Designing a minibinder against 3-dehydroquinate dehydratase

The target is 3-dehydroquinate dehydratase from Methanosarcinales.

Target sequence: MKARTCTKHSHFKRTPPPEELTRILEEEQSAGGNISKLAVMPQTPQDVLNLLQASLNATFPVCIIAMGELGRHTRAIASLYGSKLTYASISKSTAPGQLRVDKVREIMKTIL

Starting binder sequence: GSKTREADILDVDEENGILALEIVVEDPKGKEIVTLEVDKDLKTGTVEPQNIGFSANLPDEDLDKYIAMAKNVKAKLVNGKVIVTLPKL

This is the structural model for those sequences.
Amino acid sequence: MKARTCTKHSHFKRTPPPEELTRILEEEQSAGGNISKLAVMPQTPQDVLNLLQASLNATFPVCIIAMGELGRHTRAIASLYGSKLTYASISKSTAPGQLRVDKVREIMKTIL
Amino acid sequence: GSKTREADILDVDEENGILALEIVVEDPKGKEIVTLEVDKDLKTGTVEPQNIGFSANLPDEDLDKYIAMAKNVKAKLVNGKVIVTLPKL
């Protein structure tokens, strides 16, 4: 079975409300996505918690991405909340909120 | 050697000029989905992949191979499709 993720929106300059996060993931799954992906820009730590909760609640494969510095730690630990994919930088320079793959691997080995 | 294939376009970030590509990597153990974010402007046929997406439980040995692959991938736009050339794993 070949599937694809339906949507990644890197232009979310904020985080949708919890019920909208869930609805977006469900709509992506219904459209035939194998892993439903959702990227948001958190404005508060609560936004990060809401995204992690949506991931934890999902009954289908998801990948959540909390962008920006507020979400940086989730790049390494979102799998604890059910996220199936980890994204890490492979370039020599990184933007705020990114972690290099070597650092992500180190953190995951230490915590997970 | 190298293998050429059509990459699936997952997303286009017009504001930041980023193209997210999905590449299915096959090896004797099965299939793995690798996502690369690259500069949308592919006129030169050169890519500078910025990020890699991988399964959270992927063994270190496999991740090393996929990182090496990602750093040597080439992509170009041909007839509205993104064609990638993957180095041998």

All structures and binding effects here are computed, not observed in experiments.

Trial 1. How does predicted binding shift, if at all, when the starting binder takes D8I/F54R?

Result: It shifts downward, so the start remains the working design. Binder position 8 trades a salt bridge with target Lys2 for contact with Thr5. At binder position 54, arginine keeps the backbone hydrogen bond to target Thr86 but touches Met108 instead of Val101. A charge may suit this greasy patch poorly, though either change could be responsible.

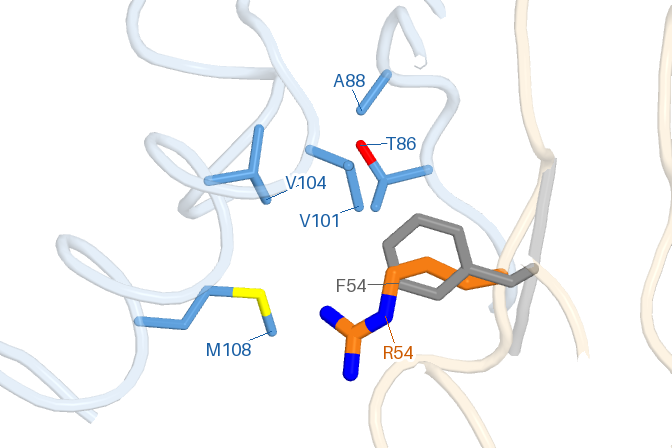
F54R near target Thr86, Val101 and Met108, with the old side chain gray, the new one orange and target residues blue. Dashes in these pictures mark polar contacts in a single prediction; a bond that most other predictions lack is treated as absent in the text.

Trial 2. Gain, loss or no change from S55N?

Result: No real change is predicted, and the working design stands. Serine and asparagine in this binder loop both merely graze target Lys84 and Leu85, so little seems at stake.

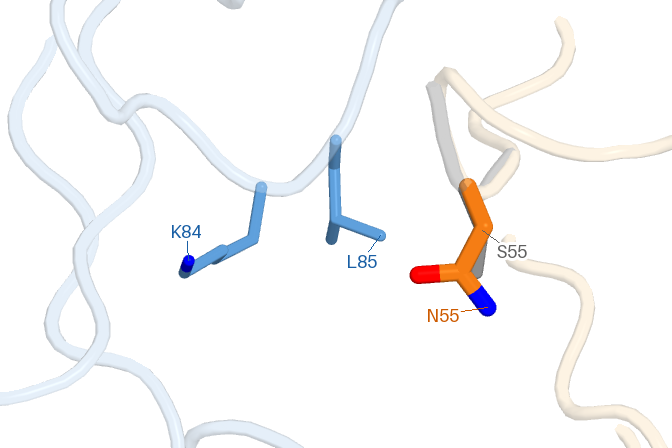
S55N beside target Lys84 and Leu85.

Trial 3. True or false: E15P/F54L is predicted to bind less tightly than the working design.

Result: True, and it is dropped. Binder Pro15 cannot make glutamate's salt bridge to target Lys13. Binder Leu54 keeps its backbone bond but loses phenylalanine's packing against target Thr86 and Val101, perhaps for lack of reach. Binder Asp64 also loses its salt bridge to target Arg105.

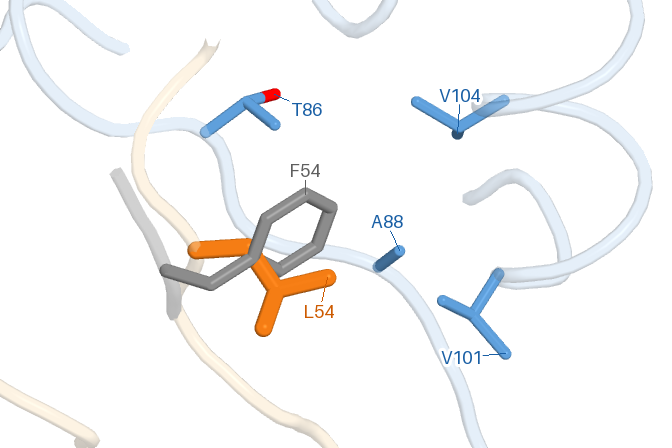
F54L near target Thr86 and Val101.

Trial 4. How does D13S/N51F/F54Q fare against the working design?

Result: It is predicted to fare far worse and is discarded. No reliable pose emerges, so new contacts cannot be read. Binder Asp13 had no steady partner, while Asn51 lay against target Ala88 and Phe54 against target Thr86 and Val101, making those changes likelier suspects.

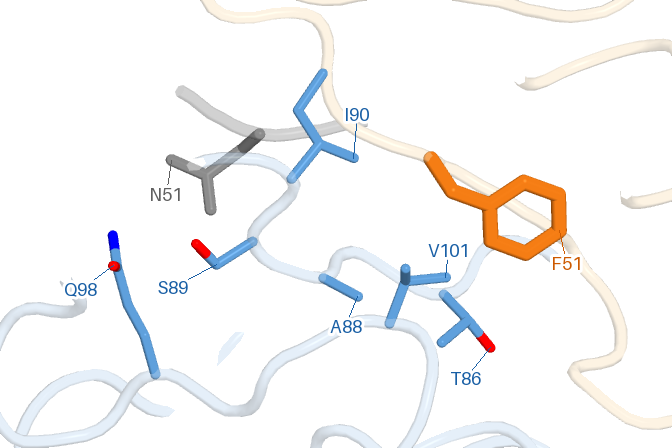
N51F, overlaid on the earlier pose, near target Ala88, Ser89 and Ile90.

Trial 5. Is D11L/D13A/N16Y predicted to strengthen or weaken binding?

Result: Neither, so the working design stays. These binder positions hardly engage the target before or after. The pose moves, and binder Glu22 gains a salt bridge to target Lys37 as binder Glu15 loses its own to target Lys13, possibly an even trade.

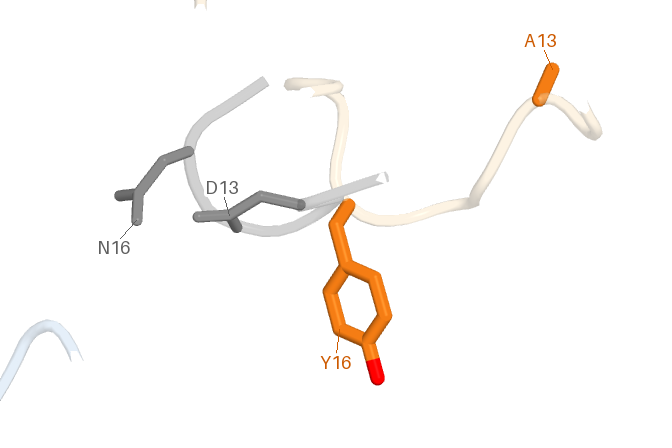
N16Y and D13A, with the old binder overlaid on the new pose and no target residue close enough to draw.

Trial 6. In which direction, if any, does I52P/A56V/D60N move binding?

Result: Sharply downward in the prediction, with no trustworthy pose, and it is rejected. Binder Ile52 had paired its backbone with target Ala88, and proline, lacking an amide hydrogen, could disrupt that pairing. Binder Ala56 had bonded to the backbone of target Lys84, and Asn60 lacks the charge that tied Asp60 to target Lys109. The effects cannot be separated here.

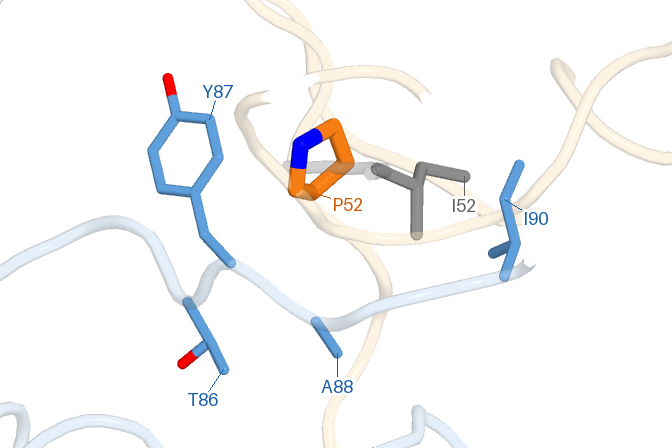
I52P, overlaid on the earlier pose, near target Ala88 and Ile90.

Trial 7. How does predicted binding shift, if at all, with D8E/D13S?

Result: It stays about level, and neither change is kept. Binder position 13 remains without a partner. The binder's salt bridges from positions 8 and 15 to target Lys2 and Lys13 disappear, while its Glu22 finds target Lys37. These charge pairs appear replaceable.

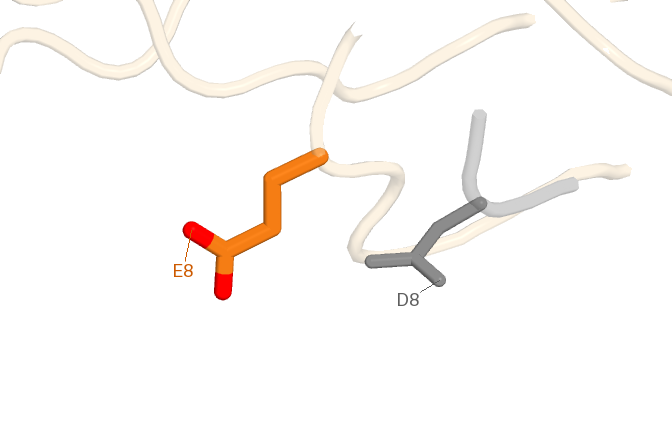
D8E, with the old binder overlaid on the new pose and no target residue close enough to draw.

Trial 8. Gain, loss or no change from A56V alone?

Result: A predicted gain, and this becomes the working design. In this binder loop, valine keeps alanine's backbone bond to target Lys84 and also nestles against Ser79, Lys84, Leu85 and Thr86, probably filling spare room. Binder Asn51 adds a hydrogen bond to the backbone of target Ser89. Valine alone is thus unlikely to explain trial 6.

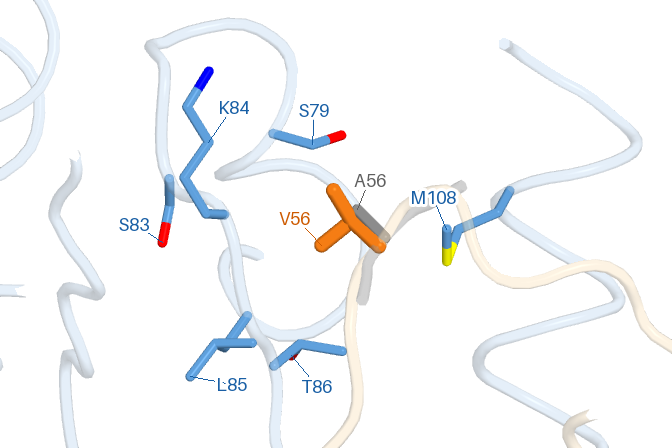
A56V among target Ser79, Lys84, Leu85 and Thr86.

Trial 9. True or false: I52Y/D60Q is predicted to bind less tightly than the working design.

Result: True, by a wide margin, so it is dropped. Binder Tyr52 retains isoleucine's contacts with target Ala88 and Ile90, and position 60 only brushes the target either way. But the pose shifts: binder Asn51 loses target Ala88 and Ser89, and binder Ile67 leaves target Ile90. The bulky ring may be displacing its neighbors, though the lost charge could also matter.

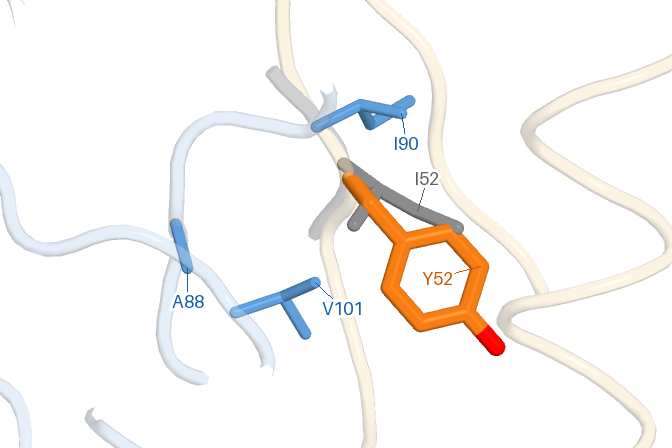
I52Y near target Ala88, Ile90 and Val101.

Trial 10. How does L10E/T35I/V84A fare against the working design?

Result: It is predicted to fare better, and all three changes carry forward. On a binder strand, Leu10 had touched target Thr5 and Thr7; glutamate keeps Thr5 and adds a salt bridge to Lys37. Binder Ile35 offers the ring of target Tyr87 a greasier partner than threonine did, and binder Glu37 now meets that ring too. Binder position 84 has no steady contact. No single change can take the credit.

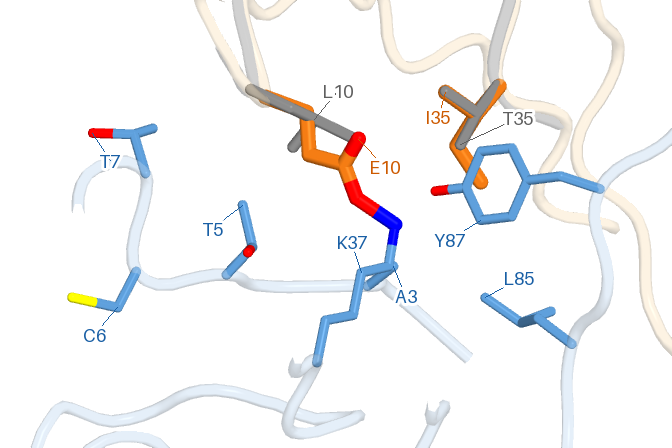
L10E and T35I near target Thr5, Lys37 and Tyr87.

Trial 11. Is P49L/I52L predicted to strengthen or weaken binding?

Result: It is predicted to weaken it greatly and is set aside. Binder Leu49 reaches target Ile90, which proline only skimmed, but binder Leu52 and Ile67 lose it as the pose moves. Binder Glu10 and Gln50 also lose their bonds to target Lys37 and Ser91. Isoleucine's branching near the backbone may suit this strand better than leucine's shape.

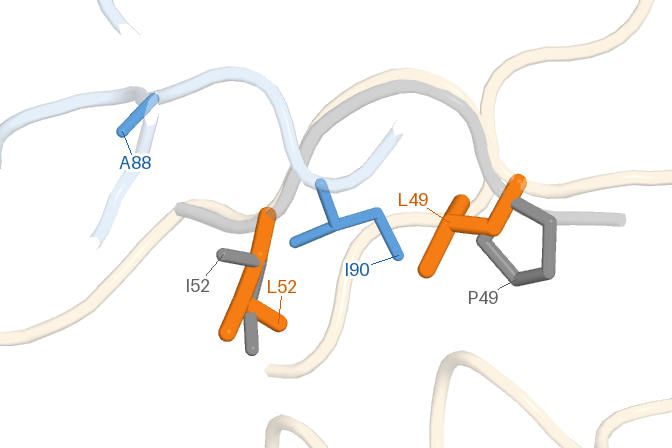
I52L and P49L near target Ala88 and Ile90.

Trial 12. In which direction, if any, does K40F/V56A move binding?

Result: Upward in the prediction, giving a new working design. Binder position 40 has no steady contact before or after, and returning to Ala56 gives up valine's packing and backbone bond. In the shifted pose, binder Glu22 takes over target Lys37 from Glu10, binder Glu26 meets target Lys2, and binder Pro49 settles against target Ile90. The changed residues' own contacts do not explain the gain.

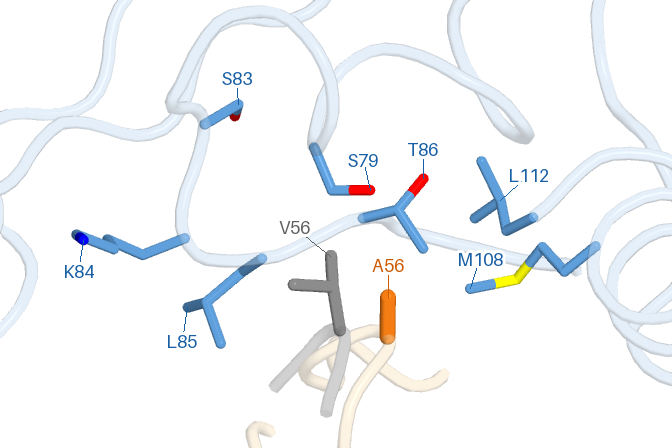
V56A near target Ser79, Lys84, Met108 and Leu112.

Trial 13. How does predicted binding shift, if at all, with E37Y/F54L?

Result: It shifts downward, and neither change is kept. Binder Tyr37 adds hydrogen bonds to target Lys37 and Tyr87, but binder Ile35 loses Tyr87. Binder Leu54 touches target Arg105 while giving up Val101 and Met108. As in trial 3, leucine seems a poor substitute for the ring.

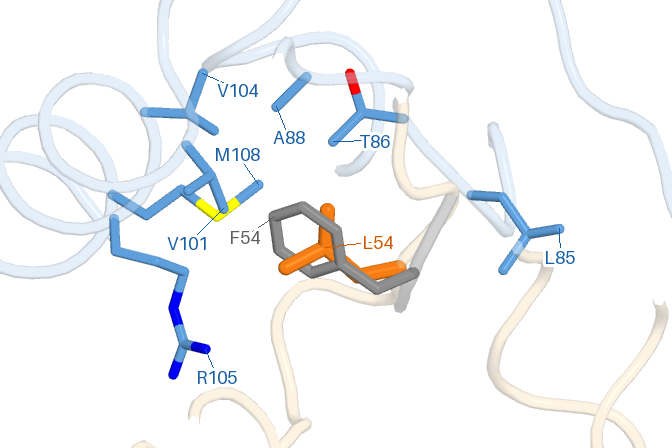
F54L near target Thr86, Val101, Arg105 and Met108.

Trial 14. Gain, loss or no change from N51Q?

Result: Essentially no change is predicted, so asparagine stays. The longer glutamine on this binder strand rests against target Tyr87 and Ala88, where asparagine made only glancing contact. More contact does not always improve a prediction.

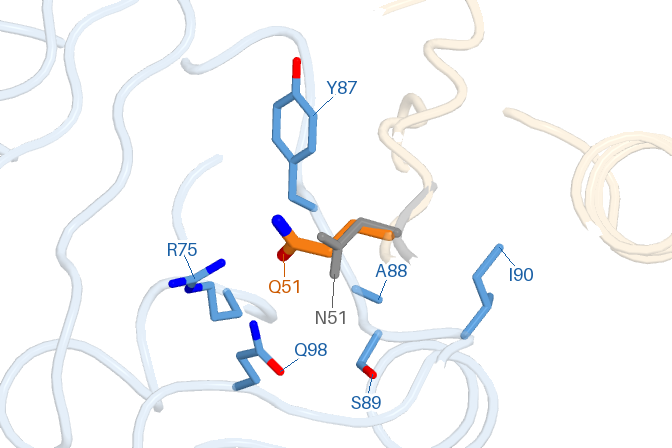
N51Q beside target Tyr87 and Ala88.

Trial 15. True or false: P49I/F54N is predicted to bind less tightly than the working design.

Result: True, far less tightly, and it is discarded. Binder position 49 touches target Ile90 with either residue. Binder Asn54 preserves the backbone bond but loses all packing against target Thr86, Val101 and Met108. A small polar side chain probably leaves that patch poorly covered.

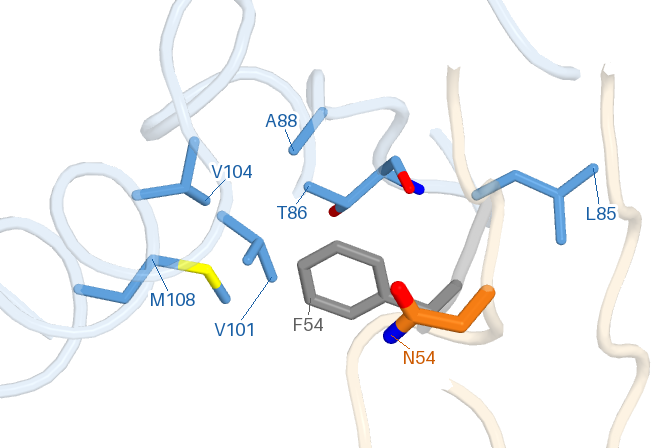
F54N near target Thr86, Val101 and Met108.

Trial 16. How does L63Y fare against the working design?

Result: It is predicted to fare worse, so leucine stays. Both residues on this binder helix touch target Val101 and Arg105. Elsewhere, binder Glu22, Glu26 and Glu37 lose target Lys37, Lys2 and Tyr87, respectively, while binder Gly30 and Glu32 find target Asn34 and Glu32 takes over Lys37. The larger ring may nudge the binder into a poorer fit.

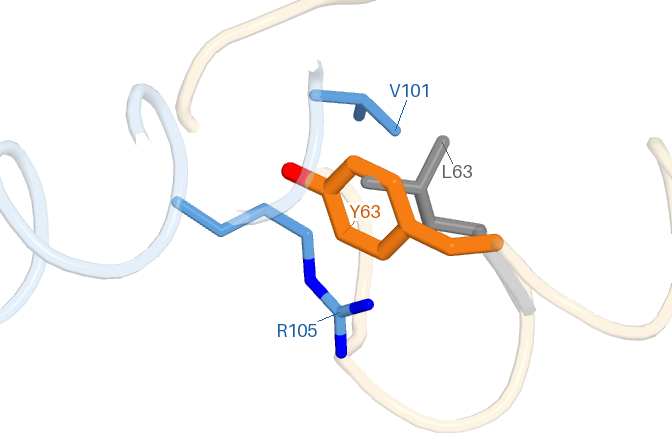
L63Y against target Val101 and Arg105.

The best design overall comes from trial 12 and carries L10E/T35I/K40F/V84A. It is predicted to bind far better than the start, with a confidently modelled interface.

Final binder sequence: GSKTREADIEDVDEENGILALEIVVEDPKGKEIVILEVDFDLKTGTVEPQNIGFSANLPDEDLDKYIAMAKNVKAKLVNGKVIATLPKL

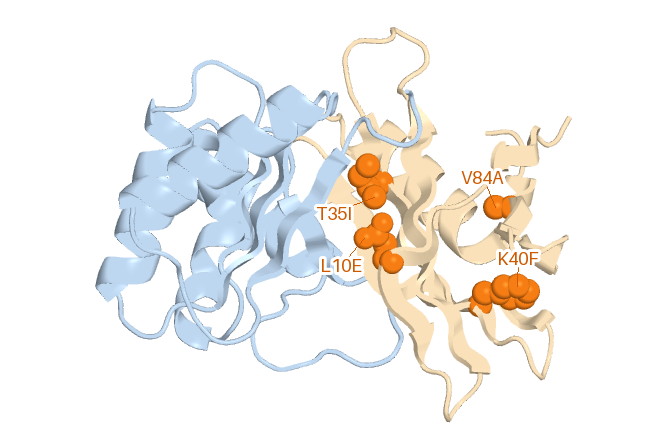
The final complex, with the target pale blue, the binder pale orange and side chains that differ from the start as orange spheres.

What does this target want? The predictions favor a binder strand whose backbone, at Gln50, Ile52 and Phe54, pairs with the target from Thr86 to Ser91. They favor hydrophobic side chains alongside it: binder Phe54 over target Thr86, Val101 and Met108, binder Ile52 and Ile67 over target Ile90 and Val101, binder Pro49 at target Ile90, and binder Leu63 at target Val101 and Arg105. Binder Ile35 and Glu37 cover target Tyr87.

Around this core they favor acidic residues, with binder Asp60 and Asp64 facing target Arg105, Asp60 also reaching Lys109, and binder Glu22 and Glu26 facing target Lys37 and Lys2. Valine at binder position 56 helps in one pose but is not required.

The predictions argue against tyrosine at binder position 63 and against replacing Phe54 or Ile52. Every variant altering either of those two is predicted to bind worse, although each also carries other changes.